# Design review of a nanobody against a HicB-like antitoxin

The starting design was a 118-residue nanobody that could not be placed reliably on its target, a bacterial protein containing a HicB-like antitoxin domain.

Target sequence: MRYLVIYEPSDDGFGAYVPDLPGCVAVGDTRAEVEQLIREAIALHVADMRASGQPVPPPTTQSELVELQEA

Starting nanobody: QWQLVESGGGLVQAGGSLRLSCTASGFTLSDYGVGWYRQTAGNEREWVARIYSNGGTLYADSVKGRFTISRDNAKNTVYLQMNSLKPEDTAVYYCAAAAAEDLDDEHWGQGTPVTVSS

A model of the two together, with the target as the first chain:
Amino acid sequence: MRYLVIYEPSDDGFGAYVPDLPGCVAVGDTRAEVEQLIREAIALHVADMRASGQPVPPPTTQSELVELQEA
Amino acid sequence: QWQLVESGGGLVQAGGSLRLSCTASGFTLSDYGVGWYRQTAGNEREWVARIYSNGGTLYADSVKGRFTISRDNAKNTVYLQMNSLKPEDTAVYYCAAAAAEDLDDEHWGQGTPVTVSS
């Protein structure tokens, strides 16, 4: 099971969220810190959903990098 | 042979306080995110609070301002300080530790019962 994670730089660090798991977010000072924190957040978010008897949303979101032609 | 063990539950009057402990043996809890959950008879478990490996915390709306989660890595323990308890806080409380790299790498305790009398 593989969830897409979106990383966004901010003024003072980085944030991350998981499109297929609403509310699953992490913030931190560096990209590397946020990479670790979002993995923890996913694990705890899924554990919370399983414990509450909620179906875990499957990972369905995809991403693509589209190249624009250089001038 | 690693385990999580909850302790500190009991009977308390409404408005009172309890401190729950979640102690790990056989593994280093500081590498894990830890959550507290509670369950009443015949109902699903409800998430209560979590603490991340970096010390960040998050609370369910129903307990904000009343409960505090903390960790003491030297004692391999996570605490839940429960203040201003209400009868609706009556439940069996469970802690769980989850590793960042594997969704199936969860560790659950056996639960500690808390009863809040009116």

All structures and effects on binding here are computed estimates, and none was measured. Residues are numbered sequentially along each chain, not by an antibody scheme. Each variant was made from, and compared with, the best design up to that point, called the parent sequence.

## G33V and L58Q

Model output for G33V with L58Q showed greatly improved binding. The nanobody now took a defined position, with V33 in CDR1 against target helix residues E40 and L44, while Q58 in CDR2 grazed the target's V25–V27 strand. Valine plausibly supplied nonpolar surface that glycine lacked, although neither mutation was tested alone. Both were carried forward.

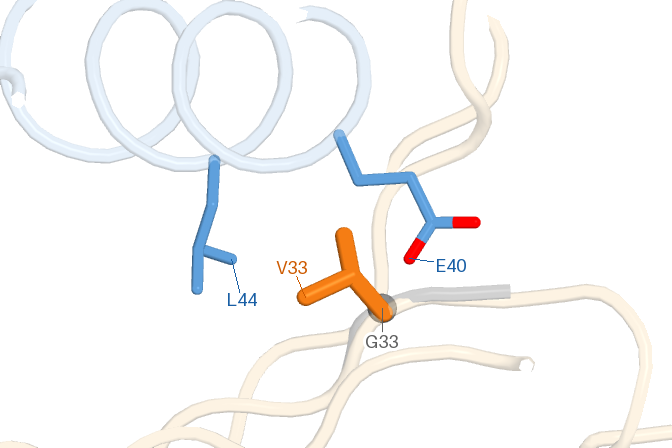
G33V beside target E40 and L44, with the old residue in gray, the new one in orange and the target's residues in blue. Only one of the repeated predictions is pictured each time, with dashes for its possible hydrogen bonds; only those that persist from model to model count as bonds in the text.

## Q58A

There was reason to expect that Q58A would make binding neither stronger nor weaker. Alanine gave up glutamine's light touch on target V25, A26 and V27, so that contact apparently contributed little at this stage. The parent sequence kept Q58.

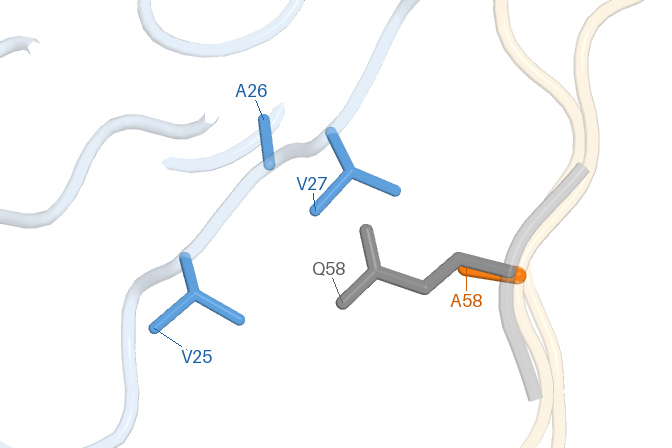
Q58A beside target V25, A26 and V27.

## Y52T and L103I

The predicted outcome of Y52T with L103I was a large loss of binding. In CDR2, T52 still met target L37 and E40. In CDR3, I103 kept the backbone hydrogen bond to target R50 but leaned on that arginine instead of target A43.

Despite some new contacts elsewhere, binder N54 lost its hydrogen bond to target E33, and binder A100 left target E40. The β-branched replacements may have seated the loops less well. Neither was kept.

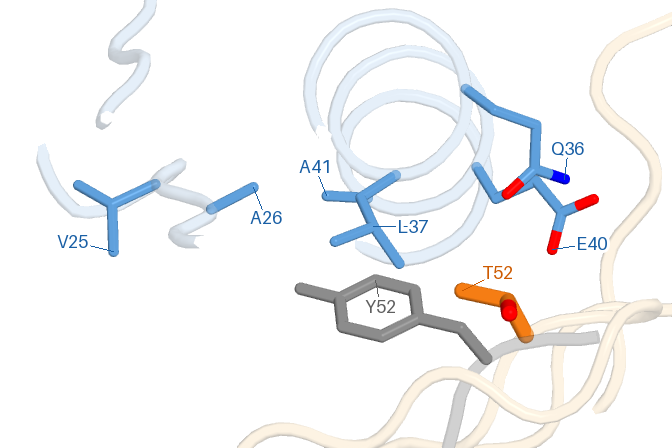
Y52T among target residues including L37, E40 and A41.

## G35V

Modelling of G35V indicated severely impaired binding. The CDR1 glycine had only brushed target L44, yet with valine there was no reliable placement at all. This position may have little spare room, or may depend on glycine's backbone freedom. G35 stayed.

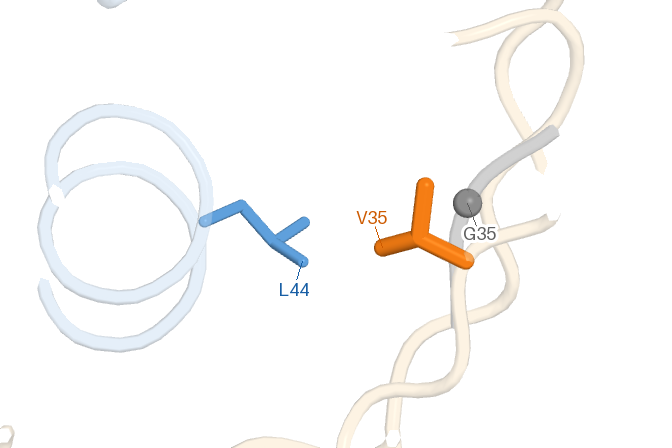
G35V beside target L44.

## V33A and S53N

V33A with S53N was expected to weaken binding. A33 still lay against target E40 and L44. In CDR2, N53 kept the backbone hydrogen bond to target E40, but serine's side-chain bond gave way to simple packing. Framework Y37 also traded its packing on target L44 for a hydrogen bond to that residue's backbone. Reduced nonpolar contact or the missing serine hydroxyl could explain the decline, and both mutations were dropped.

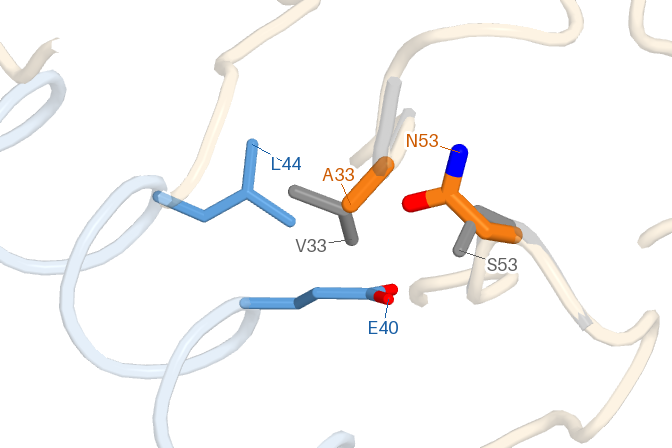
V33A and S53N beside target E40 and L44.

## G35P

For G35P, the computed outcome was a loss in target engagement. Proline rested more fully on target L44 than glycine had, but binder Y37 lost its own packing there, and binder R50 lost its hydrogen bond to the backbone of target V25. Filling this space seemed to disturb more useful neighbouring contacts, so glycine was retained.

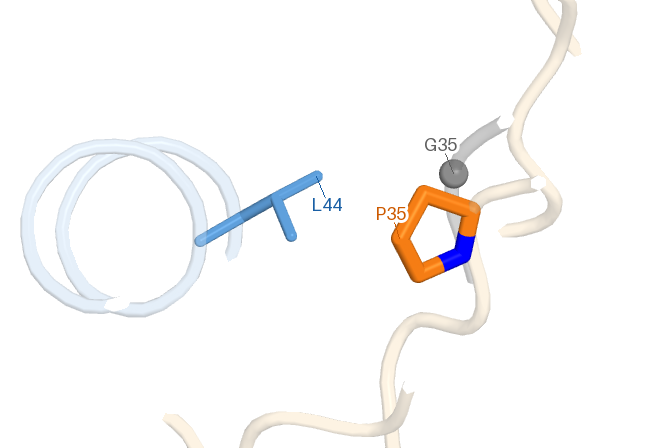
G35P beside target L44.

## S53H and A99W

Predictions for S53H with A99W showed much poorer binding. H53 preserved serine's hydrogen bonding to target E40 and added packing, while W99 in CDR3 only skimmed target A43, as alanine had. These contacts did not explain the loss. The parent sequence was unchanged.

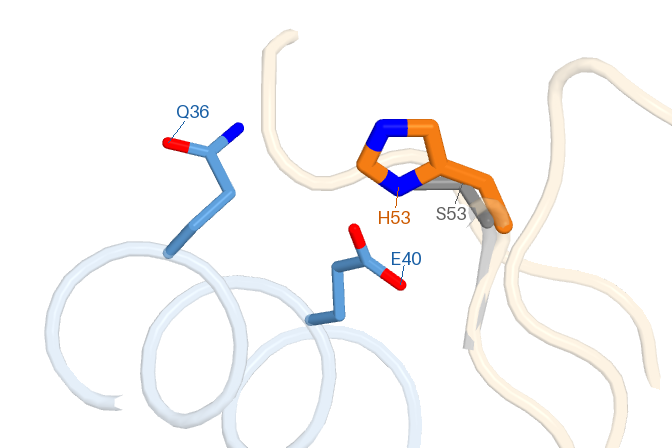
S53H beside target Q36 and E40.

## E106A

There was reason to expect stronger binding from E106A. The CDR3 glutamate had rested on target A47, which alanine scarcely reached, and binder Y52 gained contact with target A41. A carboxylate is costly to shield from water against a nonpolar side chain, so removing it may have outweighed the lost packing. This variant became the parent sequence.

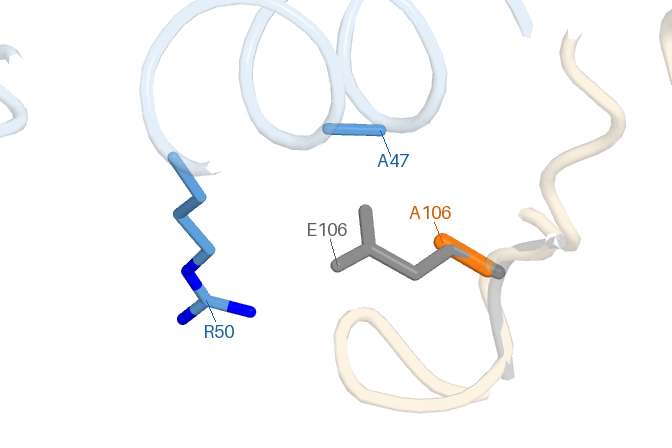
E106A beside target A47 and R50.

## G35S and L103W

The modelled result of G35S with L103W was a steep loss of binding. Binder L103 had lain on target A43 and made a backbone hydrogen bond to target R50, with binder G35 close to target L44. The variant had no dependable bound position. A side chain at 35 was again suspect, but tryptophan's bulk could also have been responsible. Neither mutation was retained.

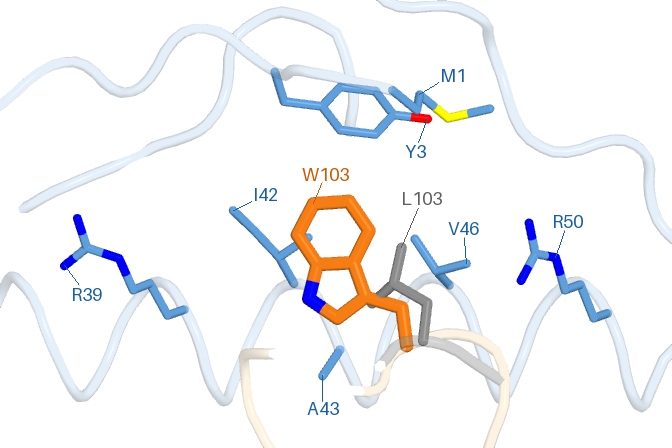
L103W among target residues including R39, I42, A43, V46 and R50.

## R50Y and D104W

Model output for binder mutations R50Y and D104W showed strongly impaired binding. In CDR2, Y50 kept arginine's packing on target L44 but exchanged the bond to the target's V25 backbone for packing and a hydrogen bond with target H45. In CDR3, W104 gave up aspartate's salt bridge to target R50 and found no lasting contact.

Binder R45 gained contacts with target D48 and S52, while binder Y52 and W108 lost target A41 and A47, respectively. The broken salt bridge was a plausible cost, but its effect could not be separated from that of the tyrosine. The pair was set aside.

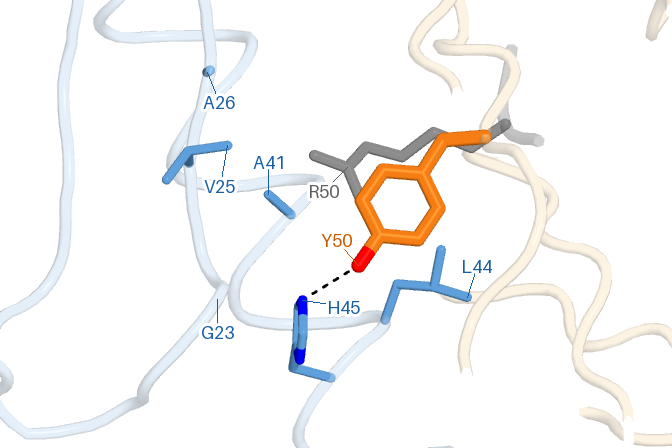
Binder R50Y among target residues including V25, A41, L44 and H45.

## Y52K and A106M

Y52K with A106M was expected to make binding far weaker. Binder Y52 had covered target L37, E40 and A41, whereas A106 had hardly touched target A47. The variant could not be positioned with confidence. Putting a charge in place of a ring on this partly nonpolar patch seemed a likely cause, though methionine may have contributed. The parent sequence stood.

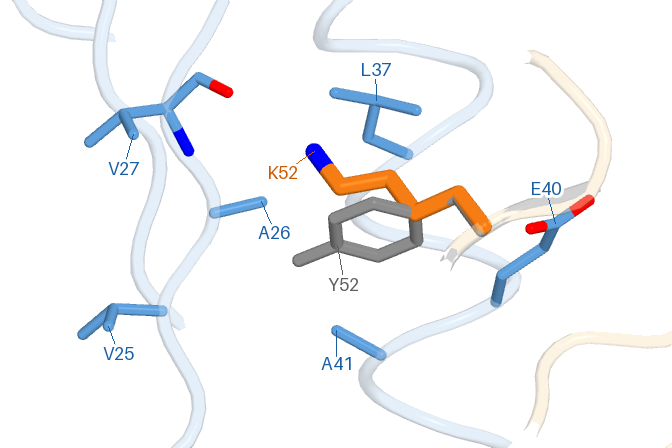
Y52K, laid onto the parent sequence's pose, near target V25–V27, L37, E40 and A41.

## A99N and A100V

The predicted outcome of A99N with A100V was essentially no change. N99 remained at the edge of target A43, and V100 sat against target R39 and E40 as alanine had. Binder Y52 lost contact with target A41 at no evident net cost. The variant was not adopted.

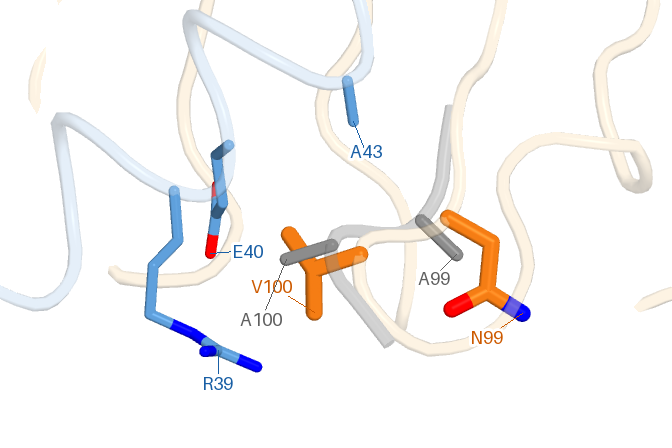
A99N and A100V beside target R39, E40 and A43.

## V33M

Modelling of V33M pointed to greatly impaired binding. Valine had fitted against target E40 and L44, but methionine left the nanobody without a reliable placement. Since both are nonpolar, the longer side chain probably exceeded the space against the helix. V33 was kept.

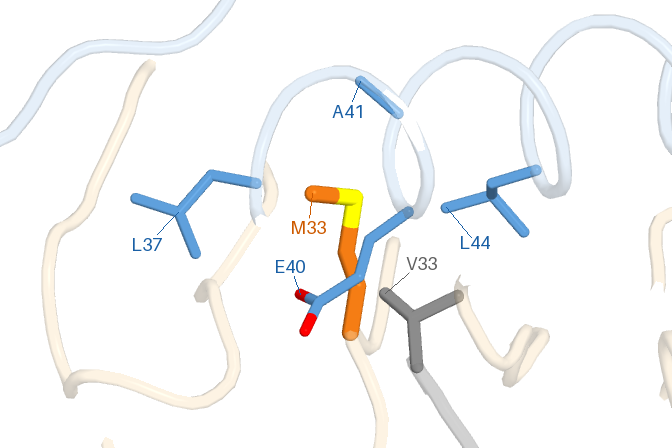
V33M beside target L37, E40, A41 and L44.

## S53F and N54S

There was reason to expect much weaker binding from S53F with N54S. F53 retained only the backbone hydrogen bond to target E40. S54 lost asparagine's hydrogen bond to target E33 and merely grazed target L37, and binder Y52 slipped off target A41. The loss suggested that these target glutamates favor well-placed hydrogen-bond donors, though each mutation's share was unresolved. Neither was carried forward.

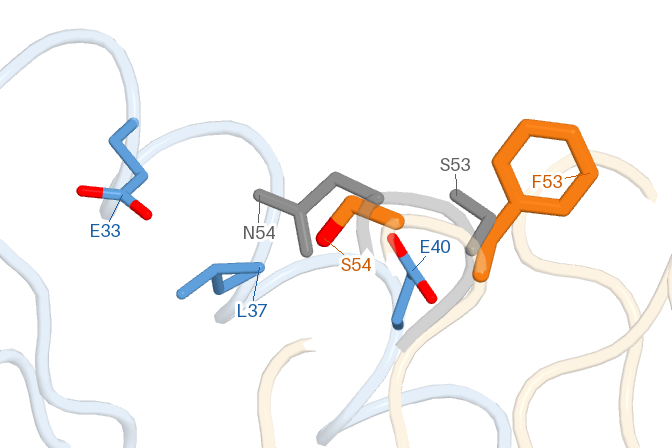
S53F and N54S beside target E33, L37 and E40.

## A100V

The computed effect of A100V alone on target engagement was negligible. Valine lay against target R39 and E40 just as alanine did, so the extra bulk appeared to be tolerated without benefit. The parent sequence kept A100.

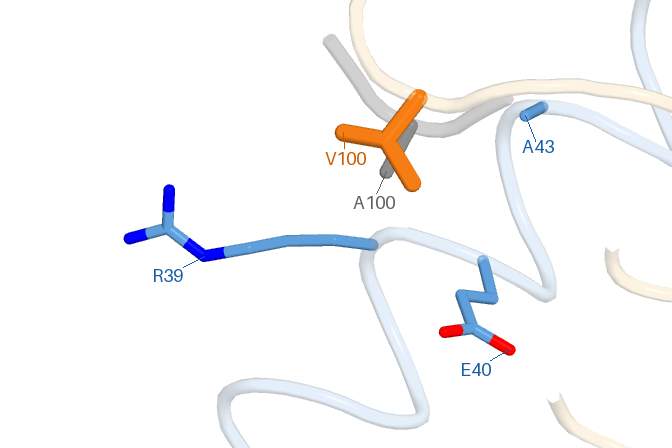
A100V beside target R39, E40 and A43.

## R50M and A99N

Model output for binder mutations R50M and A99N showed improved binding. M50 gave up arginine's hydrogen bond to the target's V25 backbone and packed against target A41 as well as L44. N99 still only brushed target A43. Framework R45 gained a salt bridge to target D48, along with hydrogen bonds to that residue's backbone and to target S52.

A flexible, uncharged side chain plausibly suited the nonpolar A41 and L44 patch better than arginine. A99N had made little difference alongside A100V, which pointed toward R50M without isolating it. Both mutations were kept.

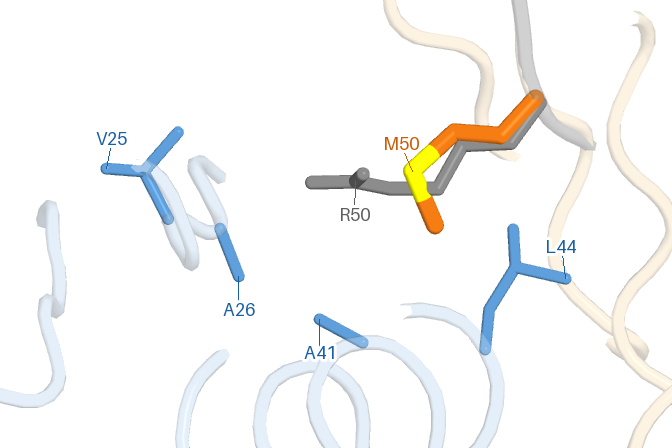
Binder R50M beside target V25, A26, A41 and L44.

## The design with G33V, R50M, L58Q, A99N and E106A

This last variant was the best overall and was predicted to bind far better than the starting design.

Final nanobody: QWQLVESGGGLVQAGGSLRLSCTASGFTLSDYVVGWYRQTAGNEREWVAMIYSNGGTQYADSVKGRFTISRDNAKNTVYLQMNSLKPEDTAVYYCAAANAEDLDDAHWGQGTPVTVSS

Its confidently modelled interface ran along the target's helical surface from E33 to S52. Beside that surface, binder Q58 now formed hydrogen bonds to the backbone of target V25 and V27.

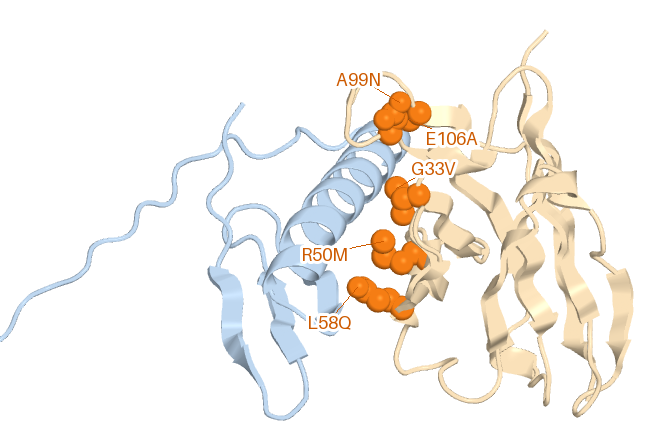
The final complex, with the target in pale blue, the binder in pale orange and side chains that differ from the start as orange spheres.

## What this target wants from a binder

The predictions favored close nonpolar packing around target L44. Binder V33, Y37, M50 and A98 surrounded it, with Y52 covering target L37 and E40, and L103 on target A43. The best combination had a compact hydrophobic residue at binder position 33, a flexible one at 50, an aromatic ring at 52 and glycine at 35.

Around this core, the favored design matched the target's charged residues with polar partners. Binder S53 and N54 hydrogen-bonded to target E40 and E33, respectively. Acidic binder residues E101 and D104 paired with target R39 and R50, and binder R45 paired with target D48. Alanine was preferred to glutamate at binder position 106, while 58, 99 and 100 tolerated modest changes when tested.

The predictions argued most directly against a long side chain at binder position 33 and against replacing G35. Variants that removed the ring at 52, enlarged 53, replaced L103, or put tryptophan at 99 or 104 also fared poorly, though those warnings rest on paired mutations.